Client: The target is 3-isopropylmalate dehydratase: MNEKAIRELNGLGVSVPGNDIDTDRIIPARFLKEITFSRMGEYPFFDERFNEDGSEKDHPFNKNKDASFLIGNDNFGCGSSREHAPQALLRWGIEVVLAESLAEIFAGNCAMIGLAAVTLNAGDIKEIQTAVERDSSIRLSLDLMSKKVHCGERIYEINIPESRRQALTEGTWDNTSLLLDRLDKAKATAASLPYMNNFNS

The starting design is an 87-residue minibinder: GEAKREAILLSGLAQIEALKTPEEADKFIDEQDAEIQAYERKIKQMYKNGQDDTPELNEAYAEMRVYETLMFMGMAKYQALKELAAQ

Here is the predicted structure of the unmutated complex.
């Protein structure tokens, strides 16, 4: 059993309606070189969420701040292949993306960082969006073992490539962190030698 | 495979350690971004060739994530170098 295993997730939803929500909308390109990891979660939908004076606009992310399920429509995450958009969502607090369809590379990048991105039929997505928009307290759950989403009392089928589902449910999705952990242990051993292996990041 | 990903990661970490200025870090970040874009093209071509959920496709994603990780580490180094230059 791997402590990084992701099998069932539960939470509140945020509906972000509209097709073709691209990575520039999710995280504006101007932040890509200025960003720190500690602030990355502040940027999802920044230009749609904030006026120039810093006051909030009328956006679902400003209304549903405790949500961990993002519900989108067709072609969510299109645009750049950079991991910044999935990372920004994850660090804001999103653990699950439900969409009618996902841009392929966005979905692949989500899997690599442990963000569970799955698809449902368009009609099912619209039902979930309607339910969440009417009742911000409705509970959602994703069960990757049975491939079901629950929205209140309603149950829906999901689609996800089998290797991604297995990597999430078995906790094997984070191969880069395992490599870094091994290198940190080797670096710690070598760091008994002054200044030879400084891996500051 | 894992050996290739480890080699990329070790080389990138050594490069990050050697960065001395914000300008050098910015160039390193751009170099990682170029590698990420090359992987994007490779992955798109794999889909066009009919690959779907194959070990080769999954390895390409894993390799691309190593460059994503190095890019984020480069960004952290960039911020540290900016702070050092401000002292």
């Amino acid at each position: 059993m791997n402590e990084k295993a992701i099998r069932e997730l539960n939470g509140l939803g945020v509906s972000v309606p509209g097709n073709d929500i691209d990575t520039d909308r999710i995280i504006p390109a101007r932040f890509l070189k200025e960003i720190t990891f500690s602030r990355m979660g502040e940027y999802p939908f920044f230009d749609e969420r904030f006026n120039e004076d810093g006051s909030e606009k009328d956006h679902p992310f400003n209304k549903n701040k405790d949500a961990s399920f993002l519900i989108g429509n067709d072609n969510f995450g299109c645009g750049s292949s950079r991991e910044h958009a999935p990372q920004a969502l994850l660090r804001w607090g999103i653990e699950v993306v439900l969409a009618e369809s996902l841009a392929e590379i966005f979905a692949g990048n989500c899997a690599m960082i442990g963000l569970a991105a799955v698809t449902l039929n368009a009609g099912d997505i619209k039902e979930i969006q309607t339910a969440v928009e009417r009742d911000s307290s409705i509970r959602l759950s994703l069960d990757l073992m049975s491939k079901k989403v629950h929205c209140g009392e309603r149950i829906y089928e999901i689609n996800i490539p089998e290797s991604r589902r297995q990597a999430l449910t078995e906790g094997t999705w984070d191969n880069t962190s395992l490599l870094l952990d091994r290198l940190d242990k080797a670096k710690a051993t070598a760091a008994s030698l002054p200044y030879m292996n400084n891996f500051n990041s | 495979g894992e050996a290739k990903r480890e080699a990329i990661l070790l080389s990138g970490l050594a490069q990050i350690e050697a960065l001395k200025t914000p300008e050098e870090a910015d160039k390193f970040i751009d170099e990682q971004d170029a590698e990420i874009q090359a992987y994007e093209r490779k992955i798109k071509q794999m889909y066009k060739n009919g690959q779907d959920d194959t070990p080769e496709l999954n390895e390409a994603y894993a390799e691309m994530r190593v460059y994503e990780t190095l890019m984020f580490m480069g960004m952290a180094k960039y911020q540290a170098l900016k702070e050092l230059a401000a002292q």

How does it sit?

Consultant: All structures and binding effects here are computed, not measured. The binder's first helix lies against target L179, L180 and L183, and its second meets target K33, R82 and I105. Its third sets Y61 against target M112, R65 and E68 beside target E83, and F72 among target F37, M40, E83, H84 and Q87.

Client: Is binding lost with the binder mutation E17->L?

Consultant: No, it's predicted to be preserved. Neither glutamate nor leucine at this first-helix position keeps a hold on the target, although binder I29 now meets target K33. The starting design remains the current lead.

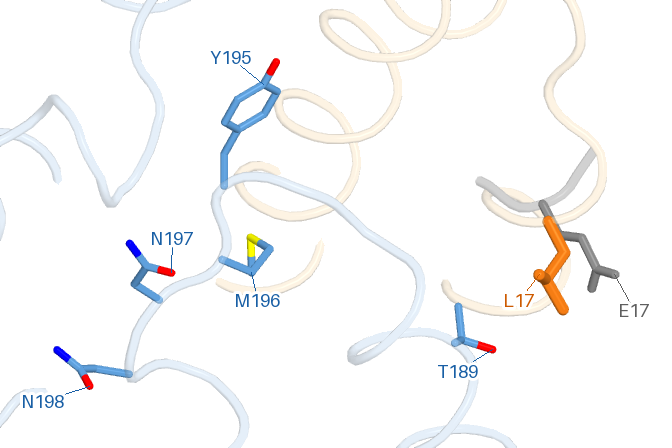
E17->L with target T189, Y195 and M196, showing the old side chain in gray, the new in orange and target residues in blue. Here and below, any dashes link polar atoms that lie close in one sampled model; the text goes by what most predictions agree on, which may be fewer bonds.

Client: Characterise the binding outcome of F72->L.

Consultant: Impaired binding is predicted. Leucine keeps target F37 but loses M40, E83, H84 and Q87, probably because it cannot fill the space the ring occupies.

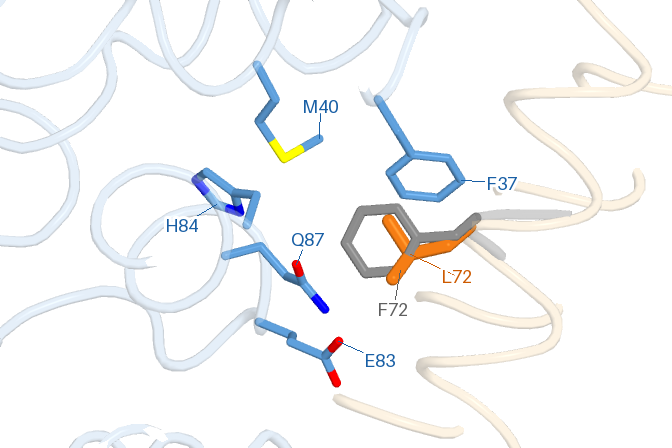
F72->L with target F37, M40, E83, H84 and Q87.

Client: Does E68->R hurt binding?

Consultant: Yes, it hurts predicted binding. Glutamate rests against target R82 and E83 and hydrogen-bonds to the E83 backbone, whereas arginine only grazes them. Binder E40 also loses its bond to target S81. A long, positive side chain may fit poorly beside target R82.

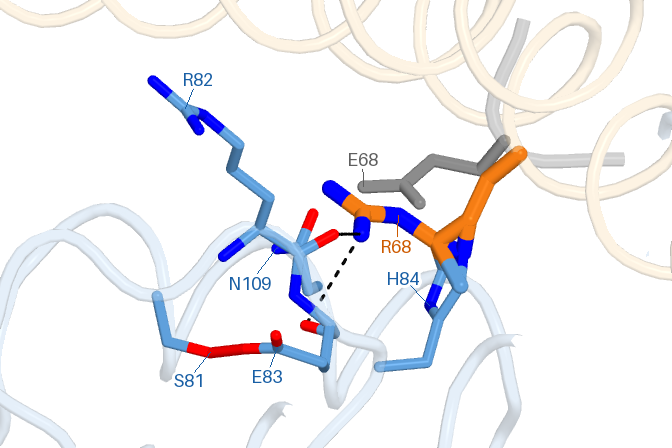
E68->R with target S81, R82, E83 and H84.

Client: Is binding lost with A62->Y?

Consultant: No, it's expected to hold. This third-helix alanine only brushes target M112 and T176. Tyrosine reaches target N175, but binder E68 loses its backbone bond to target E83, so gains and losses may cancel.

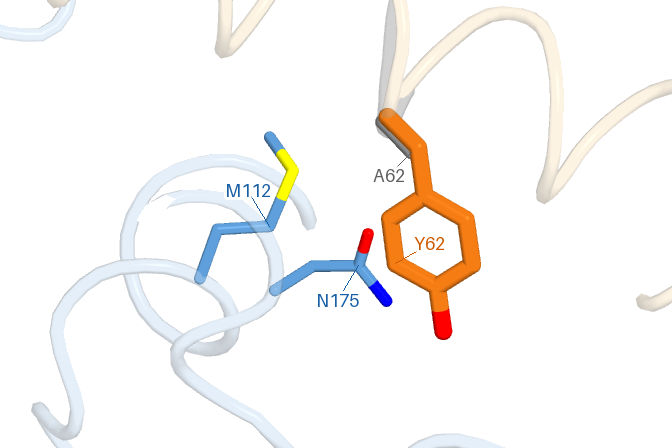
A62->Y with target M112 and N175.

Client: Characterise the outcome of V66->Y.

Consultant: Weaker predicted binding. On the third helix, valine skims target T176, while tyrosine leans on T176 and L179 and bonds to the N175 backbone. Binder R65, however, loses its salt bridge to target D174. The bulk may disturb its neighbours, though the contacts don't settle the cause.

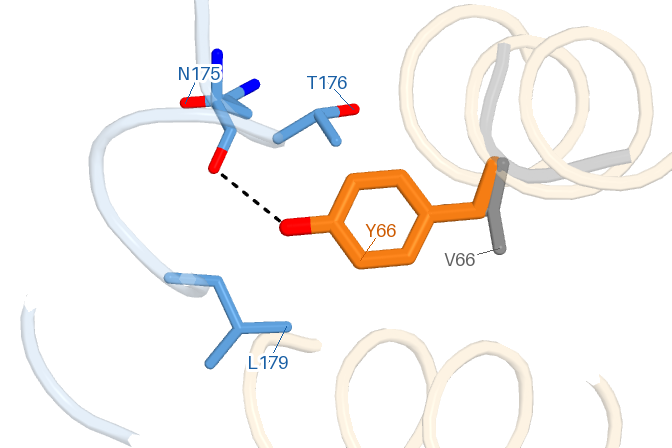
V66->Y with target N175, T176 and L179.

Client: Does M73->H hurt binding?

Consultant: No, modelled binding is essentially unchanged. Methionine on the third helix sits against target L180, which histidine hardly reaches, suggesting that this contact contributes little.

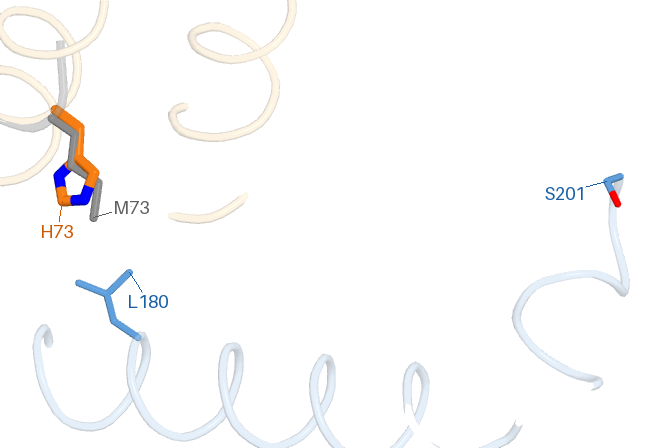
M73->H with target L180 and S201.

Client: Is binding lost with F72->N?

Consultant: Yes, predicted binding declines. Asparagine keeps target F37 and hydrogen-bonds to E83 and H84, but gives up M40 and Q87. Polar bonds apparently cannot replace the ring's broad nonpolar surface.

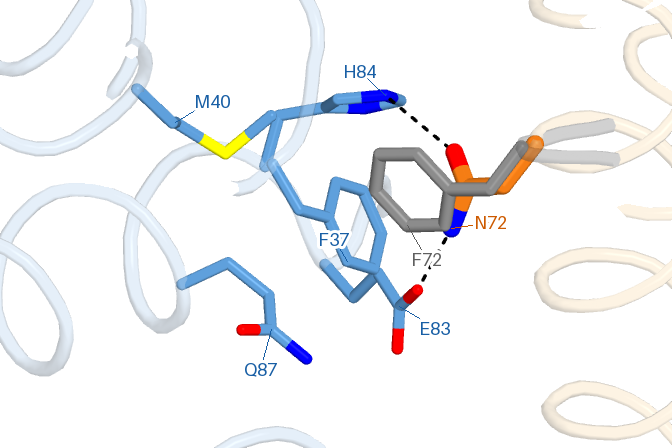
F72->N with target F37, M40, E83, H84 and Q87.

Client: How would you characterise E68->N?

Consultant: Improved binding is predicted, and this candidate becomes the current lead. Asparagine keeps the backbone bond to target E83 without placing a negative charge beside that acid. The relief plausibly outweighs binder R65 losing its bonds to target D174 and the M112 backbone.

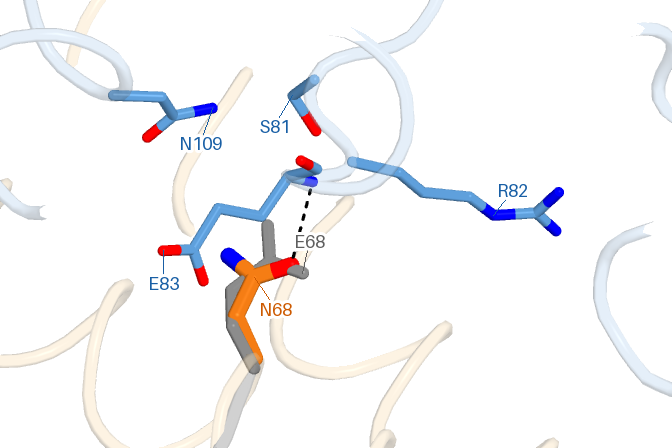
E68->N with target S81, R82, E83 and N109.

Client: Does adding D30->E hurt binding?

Consultant: No, computed binding is much the same. The second-helix aspartate forms a salt bridge with target K33 that the longer glutamate drops, so that pairing looks dispensable. The mutation isn't kept.

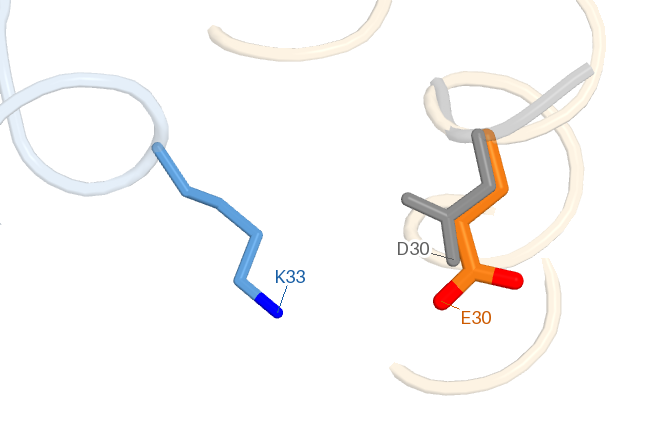
D30->E with target K33.

Client: Is binding lost with M75->V?

Consultant: No, a gain is predicted, making E68->N/M75->V the current lead. This third-helix position trades contact with target L32 for K33, and binder R65 regains its backbone bond to target M112. The compact valine may let the helix settle better.

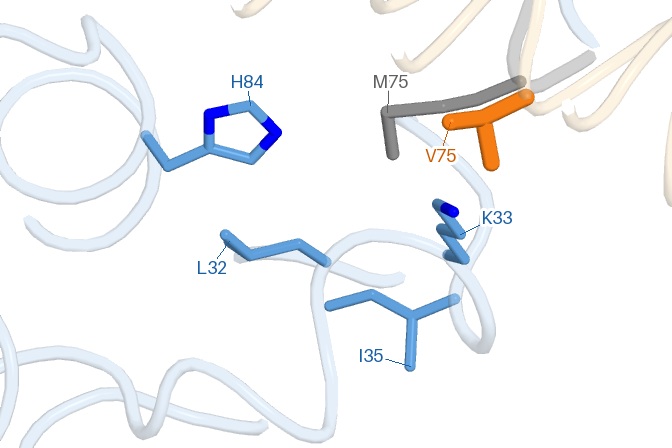
M75->V with target L32, K33, I35 and H84.

Client: Characterise the outcome of Y61->F.

Consultant: Unchanged predicted binding, so tyrosine stays. Phenylalanine lacks the hydroxyl that bonds to the target's E104 backbone, but still covers I105, G108 and M112. The hydroxyl seems to add little.

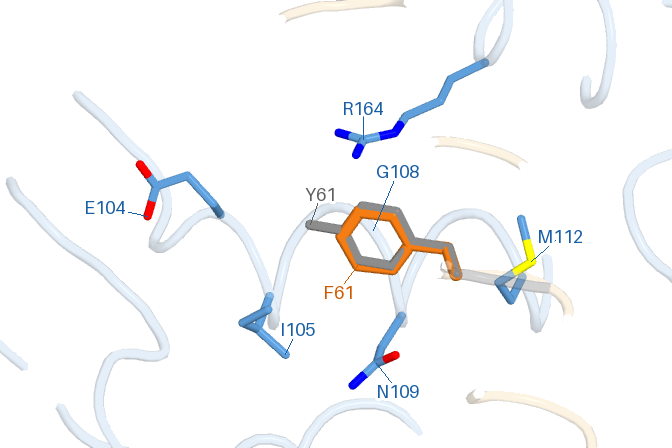
Y61->F with target E104, I105, G108 and M112.

Client: Does N58->A hurt binding?

Consultant: No, it's expected to stay about level. Alanine removes a hydrogen bond from the third helix to target S163, and binder loop residue D53 loses its backbone bonds to target E162 and S163. Water may satisfy these polar groups equally well.

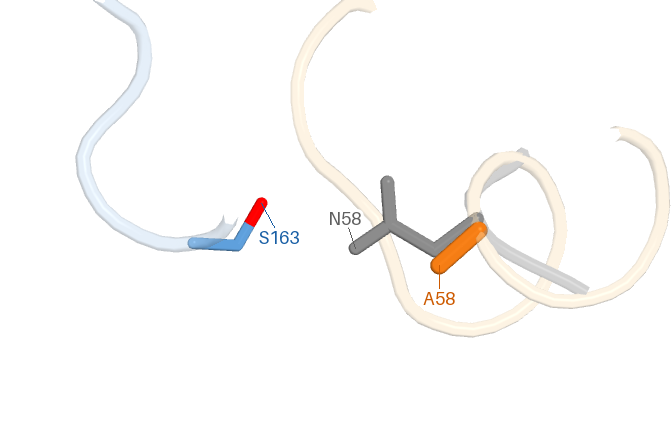
N58->A with target S163.

Client: Is binding lost with R65->M?

Consultant: Yes, predicted binding falls sharply. Arginine lies along target E83, M112 and I113, forming a salt bridge with E83 and a hydrogen bond to the M112 backbone. Methionine still touches E83 and M112 but makes neither bond, which points to the charged tip as the important part.

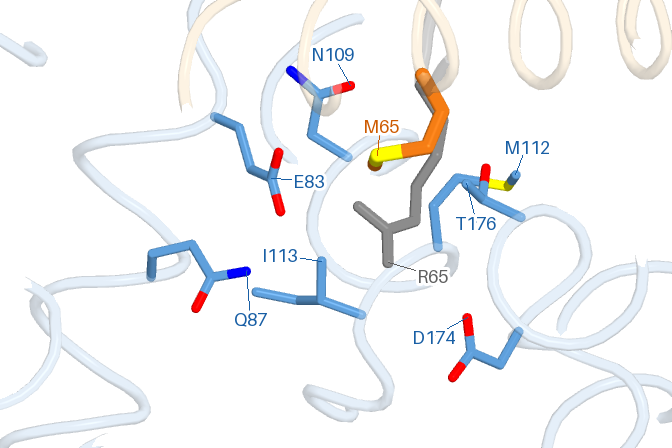
R65->M with target E83, M112 and I113.

Client: Characterise the outcome of A76->D.

Consultant: Stronger predicted binding. Alanine has no lasting contact, whereas aspartate extends from the third helix to target T36 and hydrogen-bonds to the F37 backbone, where an amide NH would suit its carboxylate. Binder K82 also gains a salt bridge with target E34. The current lead is now E68->N/M75->V/A76->D.

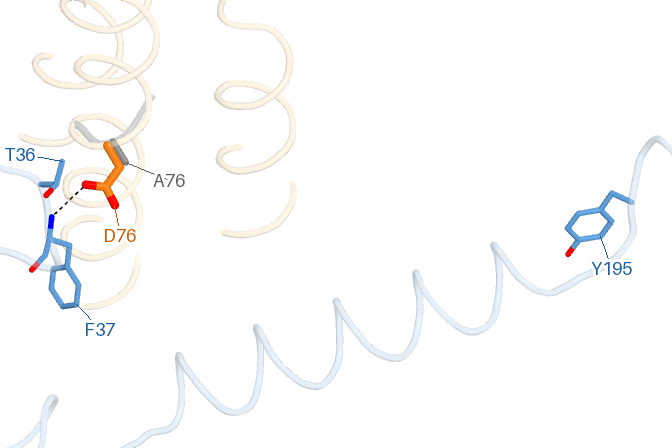
A76->D with target T36, F37 and Y195.

Client: Does N68->R hurt binding?

Consultant: Yes, it's predicted to hurt. Arginine contacts target R82 and E83, but swaps asparagine's backbone bond to E83 for one to S81, and binder I36 loses contact with target R82. Size and positive charge are again plausible causes.

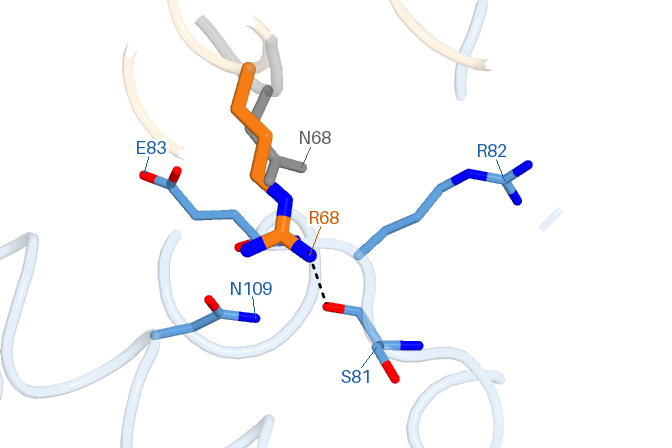
N68->R with target S81, R82 and E83.

Client: Is binding lost with E6->Q?

Consultant: No, it's preserved in the prediction. The first-helix glutamate pairs with target R182 and rests on L183, while neutral glutamine only skirts L179 and L183. This salt bridge also appears optional.

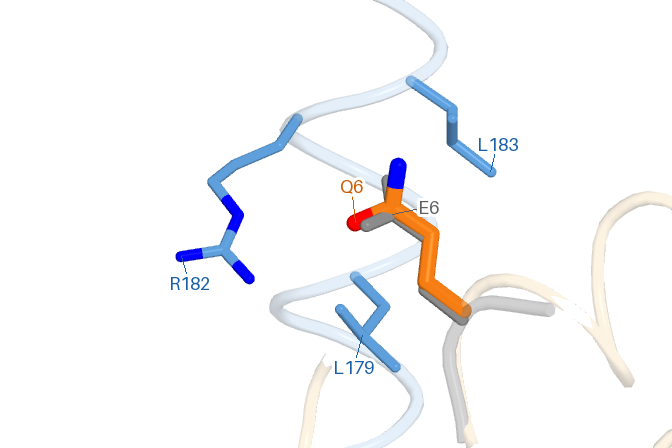
E6->Q with target L179, R182 and L183.

Client: Characterise Y61->F on the current lead, which now carries D76.

Consultant: Again, unchanged predicted binding. The bond to the target's E104 backbone goes, and the ring stays against I105, G108 and M112.

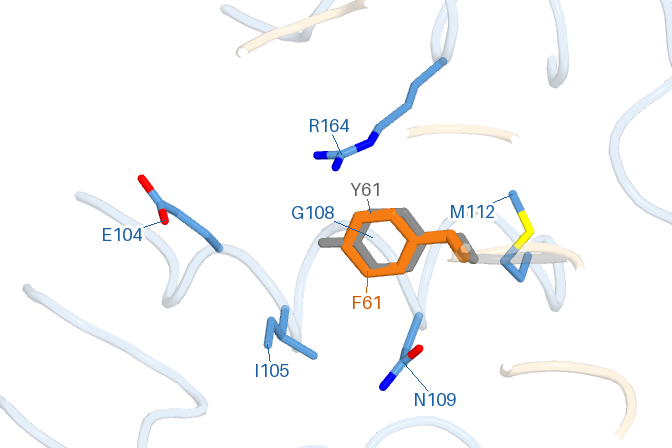
Y61->F with target E104, I105, G108 and M112.

Client: Does V66->A hurt binding?

Consultant: No, modelled binding is essentially unchanged, and the current lead stands. Both side chains make only glancing contact with target T176. Taken with the tyrosine candidate, this suggests that the position tolerates trimming better than added bulk.

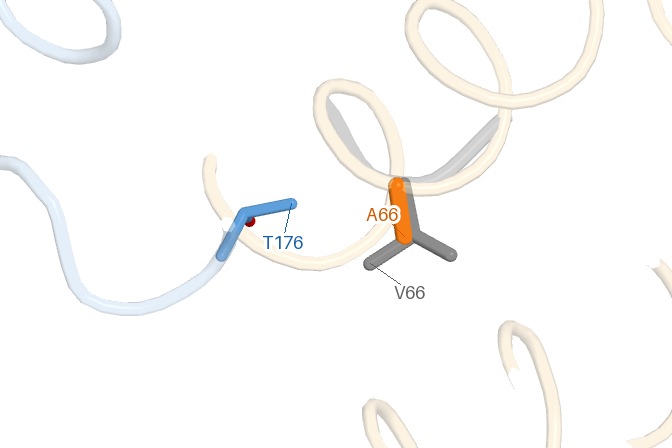
V66->A with target T176.

Client: Which design is best overall?

Consultant: E68->N/M75->V/A76->D, which is predicted to bind far better than the start and has a confidently modelled interface. Its sequence is: GEAKREAILLSGLAQIEALKTPEEADKFIDEQDAEIQAYERKIKQMYKNGQDDTPELNEAYAEMRVYNTLMFMGVDKYQALKELAAQ

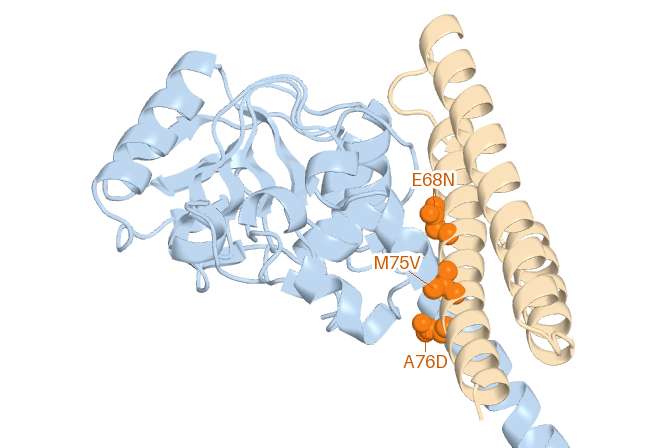
The whole final complex, with the target pale blue, the binder pale orange and the side chains changed by E68->N/M75->V/A76->D as orange spheres.

Client: What does this target want from a binder?

Consultant: The predictions favor a third helix fitted closely around target E83. At binder position 65 they favor arginine, which pairs with that acid, and at 72 phenylalanine, whose ring spreads across target F37, M40 and H84. Between them, at 68, they prefer neutral asparagine, which bonds to the target backbone without charge repulsion. Further along, they favor a compact valine at 75 against target K33, and aspartate at 76 to engage the target's F37 backbone.

Either tyrosine or phenylalanine serves at binder position 61, and the individual mutations at 6, 17, 30, 58, 62 and 73 make little predicted difference. The choices to avoid are methionine at 65, a bulky tyrosine at 66, glutamate or arginine at 68, and smaller side chains such as leucine or asparagine at 72.